The target was a TraB family protein from Halorubraceae, possibly a single domain of it. Its binding site was a largely helical surface, bordered by loops, that mixed hydrophobic and charged side chains. The binder was a nanobody.

Target sequence: MFDCVHVAEQLAAADDPRLDQRYLRCLPGADGGHTVLLVGVVHDHPASVARVIRVLGLFEPATLAVELPPLAMPLFRQYAADGQQPPRLGGEMSAAIQAADSRTVGIDAPTLPYLSQLARRLFRERPSLGLLGRVGRDLGSALAHALAIRFASVVADYTSLRLRVYDPIVHDCSLVDSASVQADHERAYLDRRAALFRAIRAPAATRLIDEAREAAMSELLDRARTEGSVVAVVGMEHLDAMETALQRRAGDIE

Starting nanobody: QWQLVESGGGLVQAGGSLRLSCTASGFTISTYGFGWYRQTAGNEREWVAFITTEGRTYYADSVKGRFTISRDNAKNTVYLQMNSLKPEDTAVYYCAALDYSRRSNDHWGQGTPVTVSS

Modelled complex:
Amino acid sequence: MFDCVHVAEQLAAADDPRLDQRYLRCLPGADGGHTVLLVGVVHDHPASVARVIRVLGLFEPATLAVELPPLAMPLFRQYAADGQQPPRLGGEMSAAIQAADSRTVGIDAPTLPYLSQLARRLFRERPSLGLLGRVGRDLGSALAHALAIRFASVVADYTSLRLRVYDPIVHDCSLVDSASVQADHERAYLDRRAALFRAIRAPAATRLIDEAREAAMSELLDRARTEGSVVAVVGMEHLDAMETALQRRAGDIE
Amino acid sequence: QWQLVESGGGLVQAGGSLRLSCTASGFTISTYGFGWYRQTAGNEREWVAFITTEGRTYYADSVKGRFTISRDNAKNTVYLQMNSLKPEDTAVYYCAALDYSRRSNDHWGQGTPVTVSS
Repeated sequence: MFDCVHVAEQLAAADDPRLDQRYLRCLPGADGGHTVLLVGVVHDHPASVARVIRVLGLFEPATLAVELPPLAMPLFRQYAADGQQPPRLGGEMSAAIQAADSRTVGIDAPTLPYLSQLARRLFRERPSLGLLGRVGRDLGSALAHALAIRFASVVADYTSLRLRVYDPIVHDCSLVDSASVQADHERAYLDRRAALFRAIRAPAATRLIDEAREAAMSELLDRARTEGSVVAVVGMEHLDAMETALQRRAGDIE
Repeated sequence: QWQLVESGGGLVQAGGSLRLSCTASGFTISTYGFGWYRQTAGNEREWVAFITTEGRTYYADSVKGRFTISRDNAKNTVYLQMNSLKPEDTAVYYCAALDYSRRSNDHWGQGTPVTVSS
């Protein structure tokens, strides 16, 4: 069990640029709920792999939540059990699962809260047929991908084969680089991405889907925090929206 | 294997034009947004232009009105038409595919140098 004062003290003492507070959001506990620590990642980036390992070494949550479909969890638990540290497959997500001594859950779409949030937003937005088609294609693709991941876990159960279900992002930075090199590389990556996204407007379907995902993940974290402290590993792009959603839900409970 | 290959760079006089091409192999561009970036020695890459999957275009302020990004999904190729070139446009130009769901550029080209002489 940990609180946000303890988090700040431990992060300062660690003196690790990969644990900079810009990558973390601590939501303090209140009556009816415990602390939630959001950990932002750049998928497959060495700095992010190190961040999740360090955070779970410093703080022992009752629940580790990861940005994976629940259907993907059996496969990523198999990745986490491969005998290497960090695991060979699954990037930061399997590394987090390996480092946790606690309950692990996938919180990303597809989930029932996601379908609910998606339906509410489509109803509210009065979407065109084109938008409905794009959202439907994405939902179908997400379901097909989740089923493919579940199939891959079955193959791993009956054979020694371990199927890779998507290509990892290759970064020109590795785990043998120093912590400061890793952190600087990740920061530059994020700065380039931020500059682009300040200048462009994402397609309407993409925005609607991401908002539904973020709302559903926040709802699942709010449920998990009633049973104990939570560490949640999510893509860096979701941190601000999910922090705001969790703060608003806490205010609503008051 | 997934690759992006830039071509069309070279030496040009100020006021001149170049057309850069970025051809994908090993994957289909129709589901990706694409960006052009440029980098001078000792500096980080900066964004120049972007085109969405739906064909909407965006430009950095420094190149608006001079550069045009376009895509030809049938040829699996993205283009950057650069007109009214200035010496400050001298850089290595990279194309990159963007996966919106991960907000990352999954695929980068090797770069093509452009030199604009005064």

All structures and binding changes described here were computed predictions, not experimental observations.

At the start, the nanobody's W47, F50, Y58 and L98 covered a hydrophobic patch formed by target L196, F197, A199 and I200. Below, residues belong to the nanobody unless assigned to the target.

## Trial 1: R102E

Built from the starting design, the R102E variant was predicted to be the weaker binder. In CDR3, R102 had rested against target H43 and I169 and made a backbone hydrogen bond to target R193. The variant could not be placed reliably, but nearby target carboxylates may have repelled glutamate.

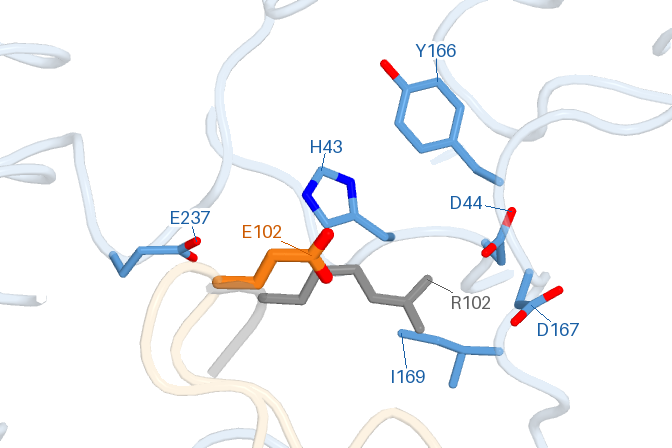
R102E near target H43, D167 and I169, with the old side chain gray, the new one orange and target residues blue. Here and below, any dashes link polar atoms that lie close in one sampled model; some don't hold up in repeat predictions, and the text doesn't count them.

## Trial 2: R102S

The R102S variant's estimated affinity was higher than that of the starting design. Serine gave up arginine's contacts and only grazed target E237, while neighboring R103 lost contacts with target R193, F197 and E237. These losses did not explain the gain. R102S was carried forward.

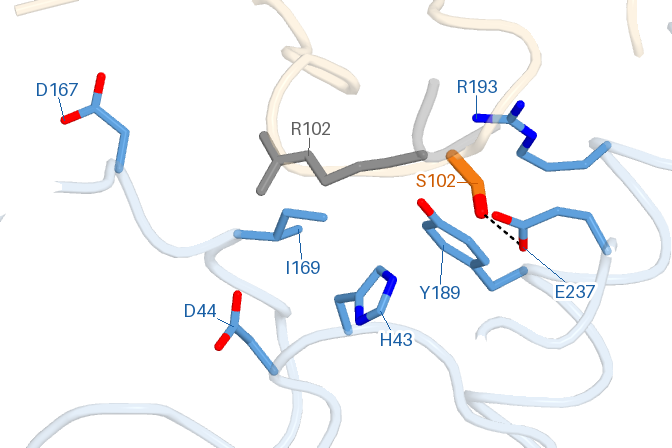
R102S near target H43, I169, R193 and E237.

## Trial 3: L98F+D106T

With L98F+D106T installed, predicted binding was far inferior to that of the best design so far. In CDR3, L98 had lightly touched target R193 and L196, while D106 had hydrogen-bonded to target Y189 and formed a salt bridge with target R193. No reliable binding mode emerged. Either the lost charge or the bulkier ring could have been responsible.

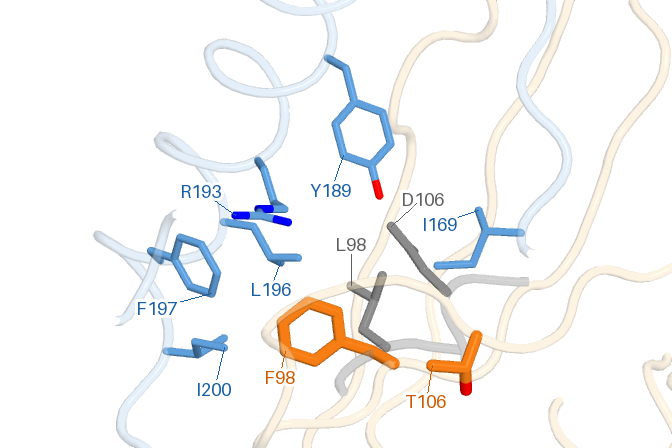
L98F+D106T near target Y189, R193 and L196.

## Trial 4: Y100W

Modelled binding after Y100W moved sharply downward from the best design so far. This CDR3 tyrosine had nestled among target F197, I200, A202, P203 and T206. The larger indole may not have fitted there, although the variant's placement was uncertain.

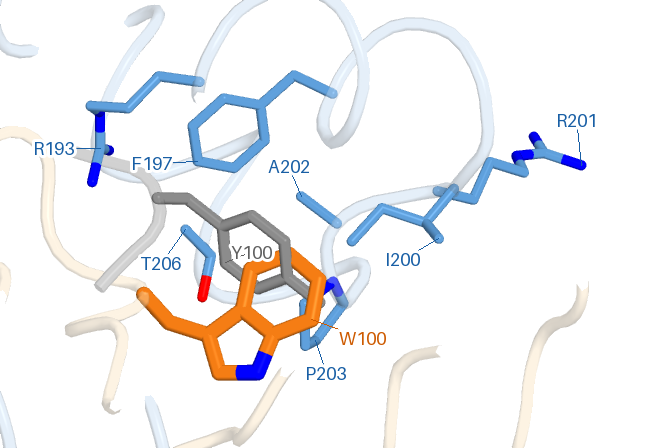
Y100W near target F197, I200, P203 and T206.

## Trial 5: S104H

S104H was expected to make the binder inferior to the best design so far. The small CDR3 serine had just brushed target I169. A ring might have crowded the loop, but there was no dependable structure to confirm this.

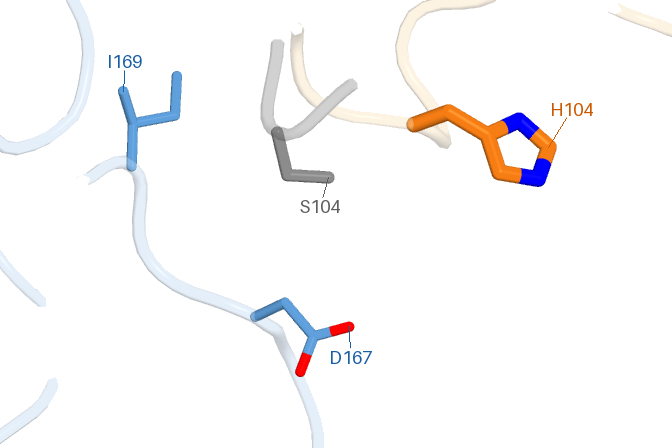
S104H laid onto the earlier design's pose, near target D167 and I169.

## Trial 6: Y58M+D106W

Built from the best design so far, Y58M+D106W was predicted to be much the weaker binder. It removed both the CDR2 ring lying against target I200 and the carboxylate paired with target R193. The complex was poorly defined, and neither mutation could be blamed alone.

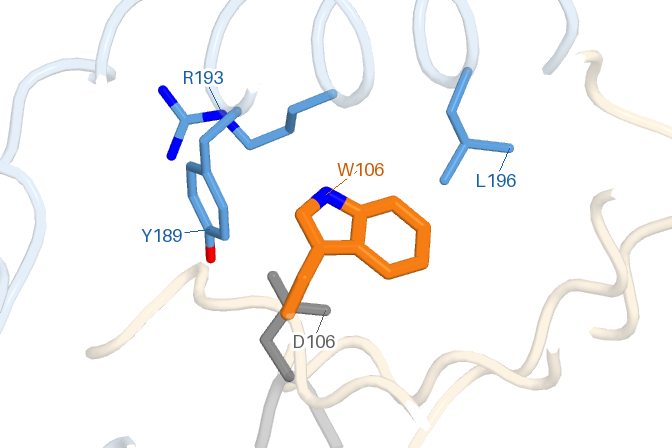
D106W near target Y189, R193 and L196.

## Trial 7: R103Y+D106G

The estimated affinity of R103Y+D106G was far lower than that of the best design so far. R103 had formed a salt bridge with target D108, though it also lay near the like charge of target R213. Losing this bridge along with that of D106 may have unsettled CDR3, as might glycine's flexibility. No trustworthy pose was obtained.

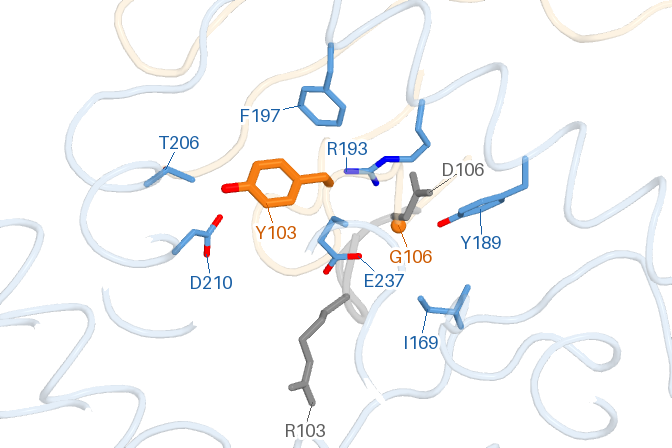
R103Y+D106G laid onto the earlier design's pose, near target Y189, R193 and D210.

## Trial 8: S101T

With S101T installed, the nanobody was predicted to bind far worse than the best design so far. S101 in CDR3 had made only glancing contact with target D210 and R213, and the variant's pose was unresolved. The contacts did not explain why one added methyl group cost so much.

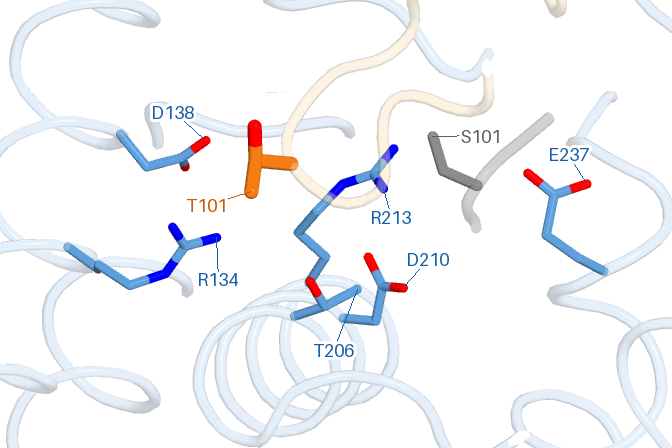
S101T laid onto the earlier design's pose, near target D210 and R213.

## Trial 9: T53Y+N105L

Modelled binding after T53Y+N105L moved sharply upward from the best design so far. Neither original residue had touched the target consistently. In CDR2, Y53 now lay against target R134 and P203 and hydrogen-bonded to target T206. In CDR3, L105 leaned on target R193 and made a backbone hydrogen bond to target Y189.

The pose also shifted. Y58 reached target R201 and R103 regained target R193 and F197, while Y100 left target A202 and D106 left target Y189. Engaging two idle positions probably outweighed the losses, although their contributions could not be separated. Both mutations were kept.

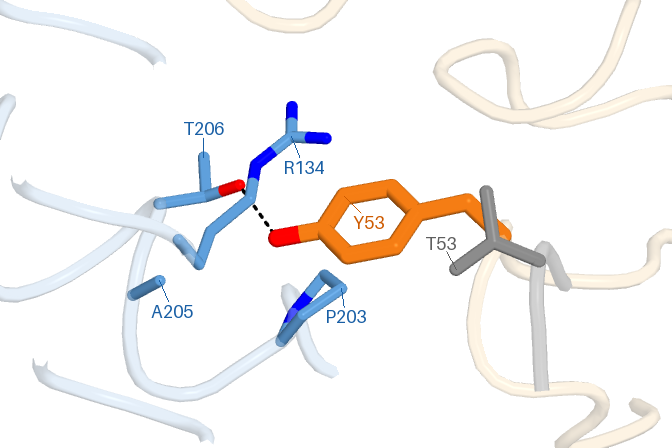
T53Y near target R134, P203 and T206.

## Trial 10: E54Q+L105W

E54Q+L105W was expected to make the binder greatly inferior to the best design so far. E54 in CDR2 had rested on target P203, and L105 beside target Y189 and R193. With no reliable pose, both the neutralized charge and an oversized tryptophan remained possible causes.

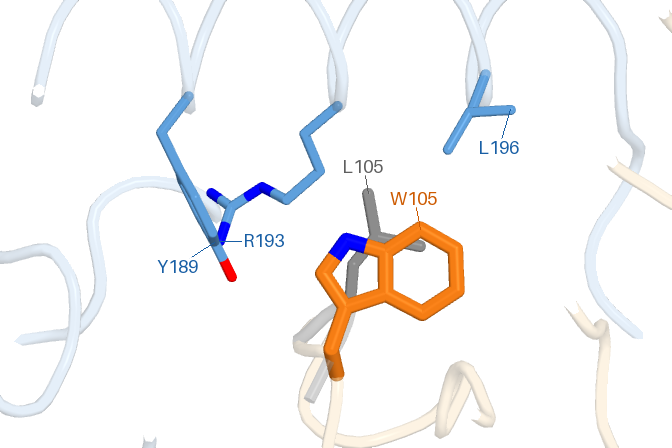
L105W near target Y189, R193 and L196.

## Trial 11: T52G+S102R

Built from the best design so far, T52G+S102R was predicted to be the stronger binder. In CDR2, glycine gave up faint contacts with target R201 and P203, and Y58 stopped packing against target R201. Whereas S102 had skimmed target H43, R193 and E237, the restored arginine lay against target I169 and hydrogen-bonded to the backbone of target D167.

Arginine may have suited the shifted pose better than the original one, or glycine may have supplied the gain. Both mutations were carried forward.

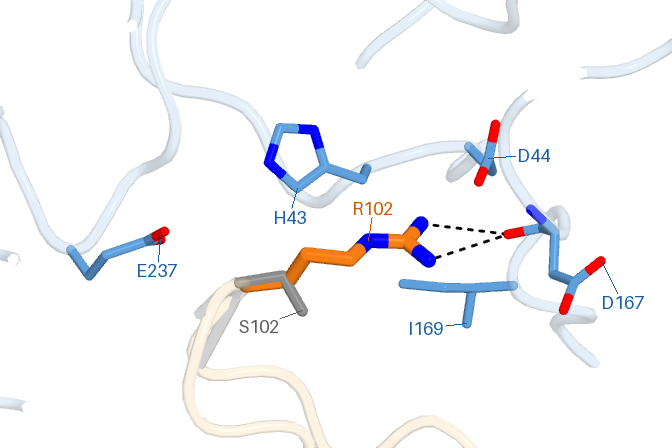
S102R near target H43, D167 and I169.

## Trial 12: T31W+Y100I

The estimated affinity of T31W+Y100I was far below that of the best design so far. W31 gave a previously unengaged CDR1 position a contact with target R137, and L105 reached target R192. However, I100 only grazed target T206, where tyrosine had packed against both it and target P203. Y53 and E54 also lost target P203, and S101 lost a backbone hydrogen bond to target R213. These losses apparently outweighed the additions.

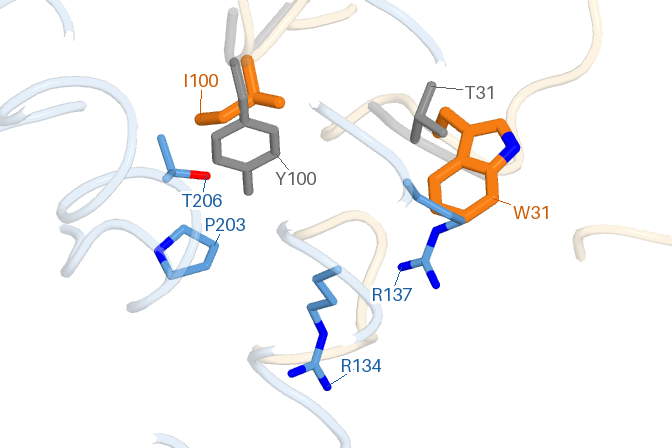
T31W+Y100I near target R137, P203 and T206.

## Trial 13: Y53A+S104T

With Y53A+S104T installed, predicted binding was inferior to that of the best design so far. T104 sat more firmly on target I169 than serine had, but alanine lost all of Y53's contacts, and E54 slipped off target P203. The missing ring was the likelier cause, though it was not tested alone.

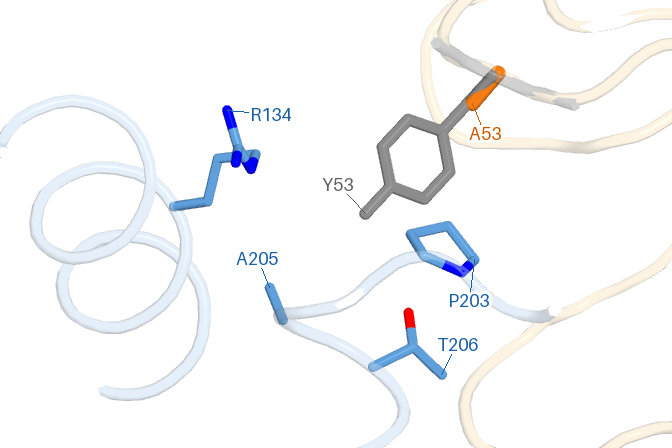
Y53A near target R134, P203 and T206.

## Trial 14: E54W+R103L

Modelled binding after E54W+R103L fell steeply from the best design so far. R103 had paired with target D210, lain against target F197 and E237, and made a backbone hydrogen bond to target R193. Leucine could not supply that salt bridge, and tryptophan may have fitted poorly beside target P203. The variant had no well-defined pose.

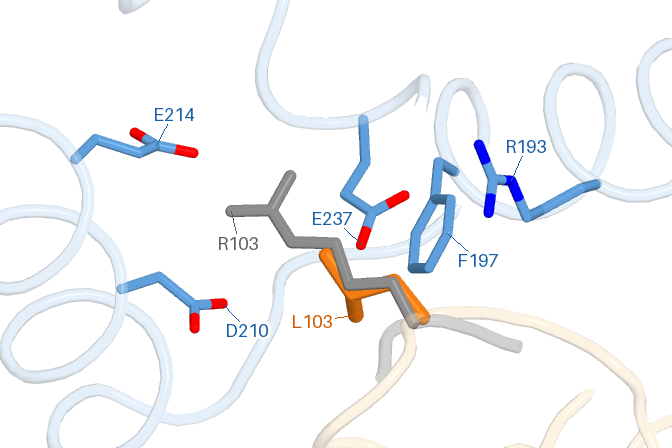
R103L laid onto the earlier design's pose, near target F197, D210 and E237.

## Trial 15: E54Y

E54Y was expected to make the binder far inferior to the best design so far. Tyrosine kept the contact with target P203 and added packing and a hydrogen bond to target R134, so the contacts did not explain the decline. Glutamate's charge may have mattered near that arginine.

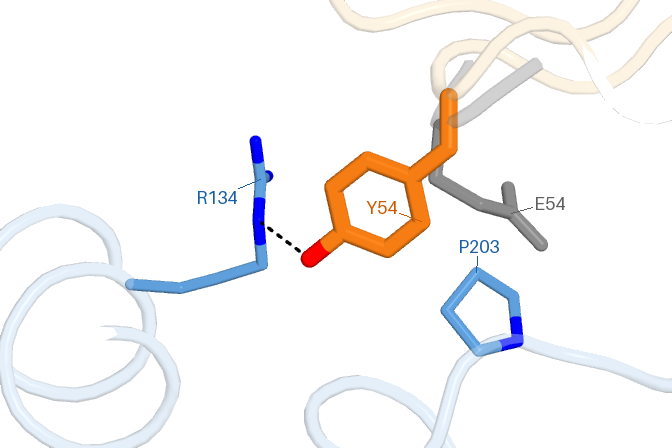
E54Y near target R134 and P203.

## The final design

The best design overall came from trial 11. It differed from the start by T52G+T53Y+N105L and was predicted to bind far more strongly.

Final nanobody: QWQLVESGGGLVQAGGSLRLSCTASGFTISTYGFGWYRQTAGNEREWVAFIGYEGRTYYADSVKGRFTISRDNAKNTVYLQMNSLKPEDTAVYYCAALDYSRRSLDHWGQGTPVTVSS

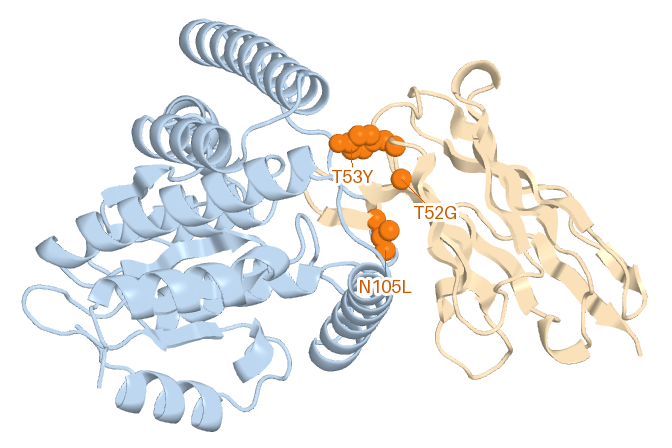
The final complex, with the target pale blue, the binder pale orange and side chains that differ from the start as orange spheres.

The predictions favored a binder that covered the target's hydrophobic patch with W47, F50, Y58 and L98, and set tyrosines at 53 and 100 against target P203 and T206. In CDR3, they favored leucine at 105 beside target Y189, arginine at 103 paired with target D210, and small serines at 101 and 104. Position 102 accepted serine or arginine, depending on context.

They disfavored glutamate at 102, larger residues at 101 and 104, and every tested replacement of E54, Y100, R103 or D106, although the last two were changed only alongside other mutations.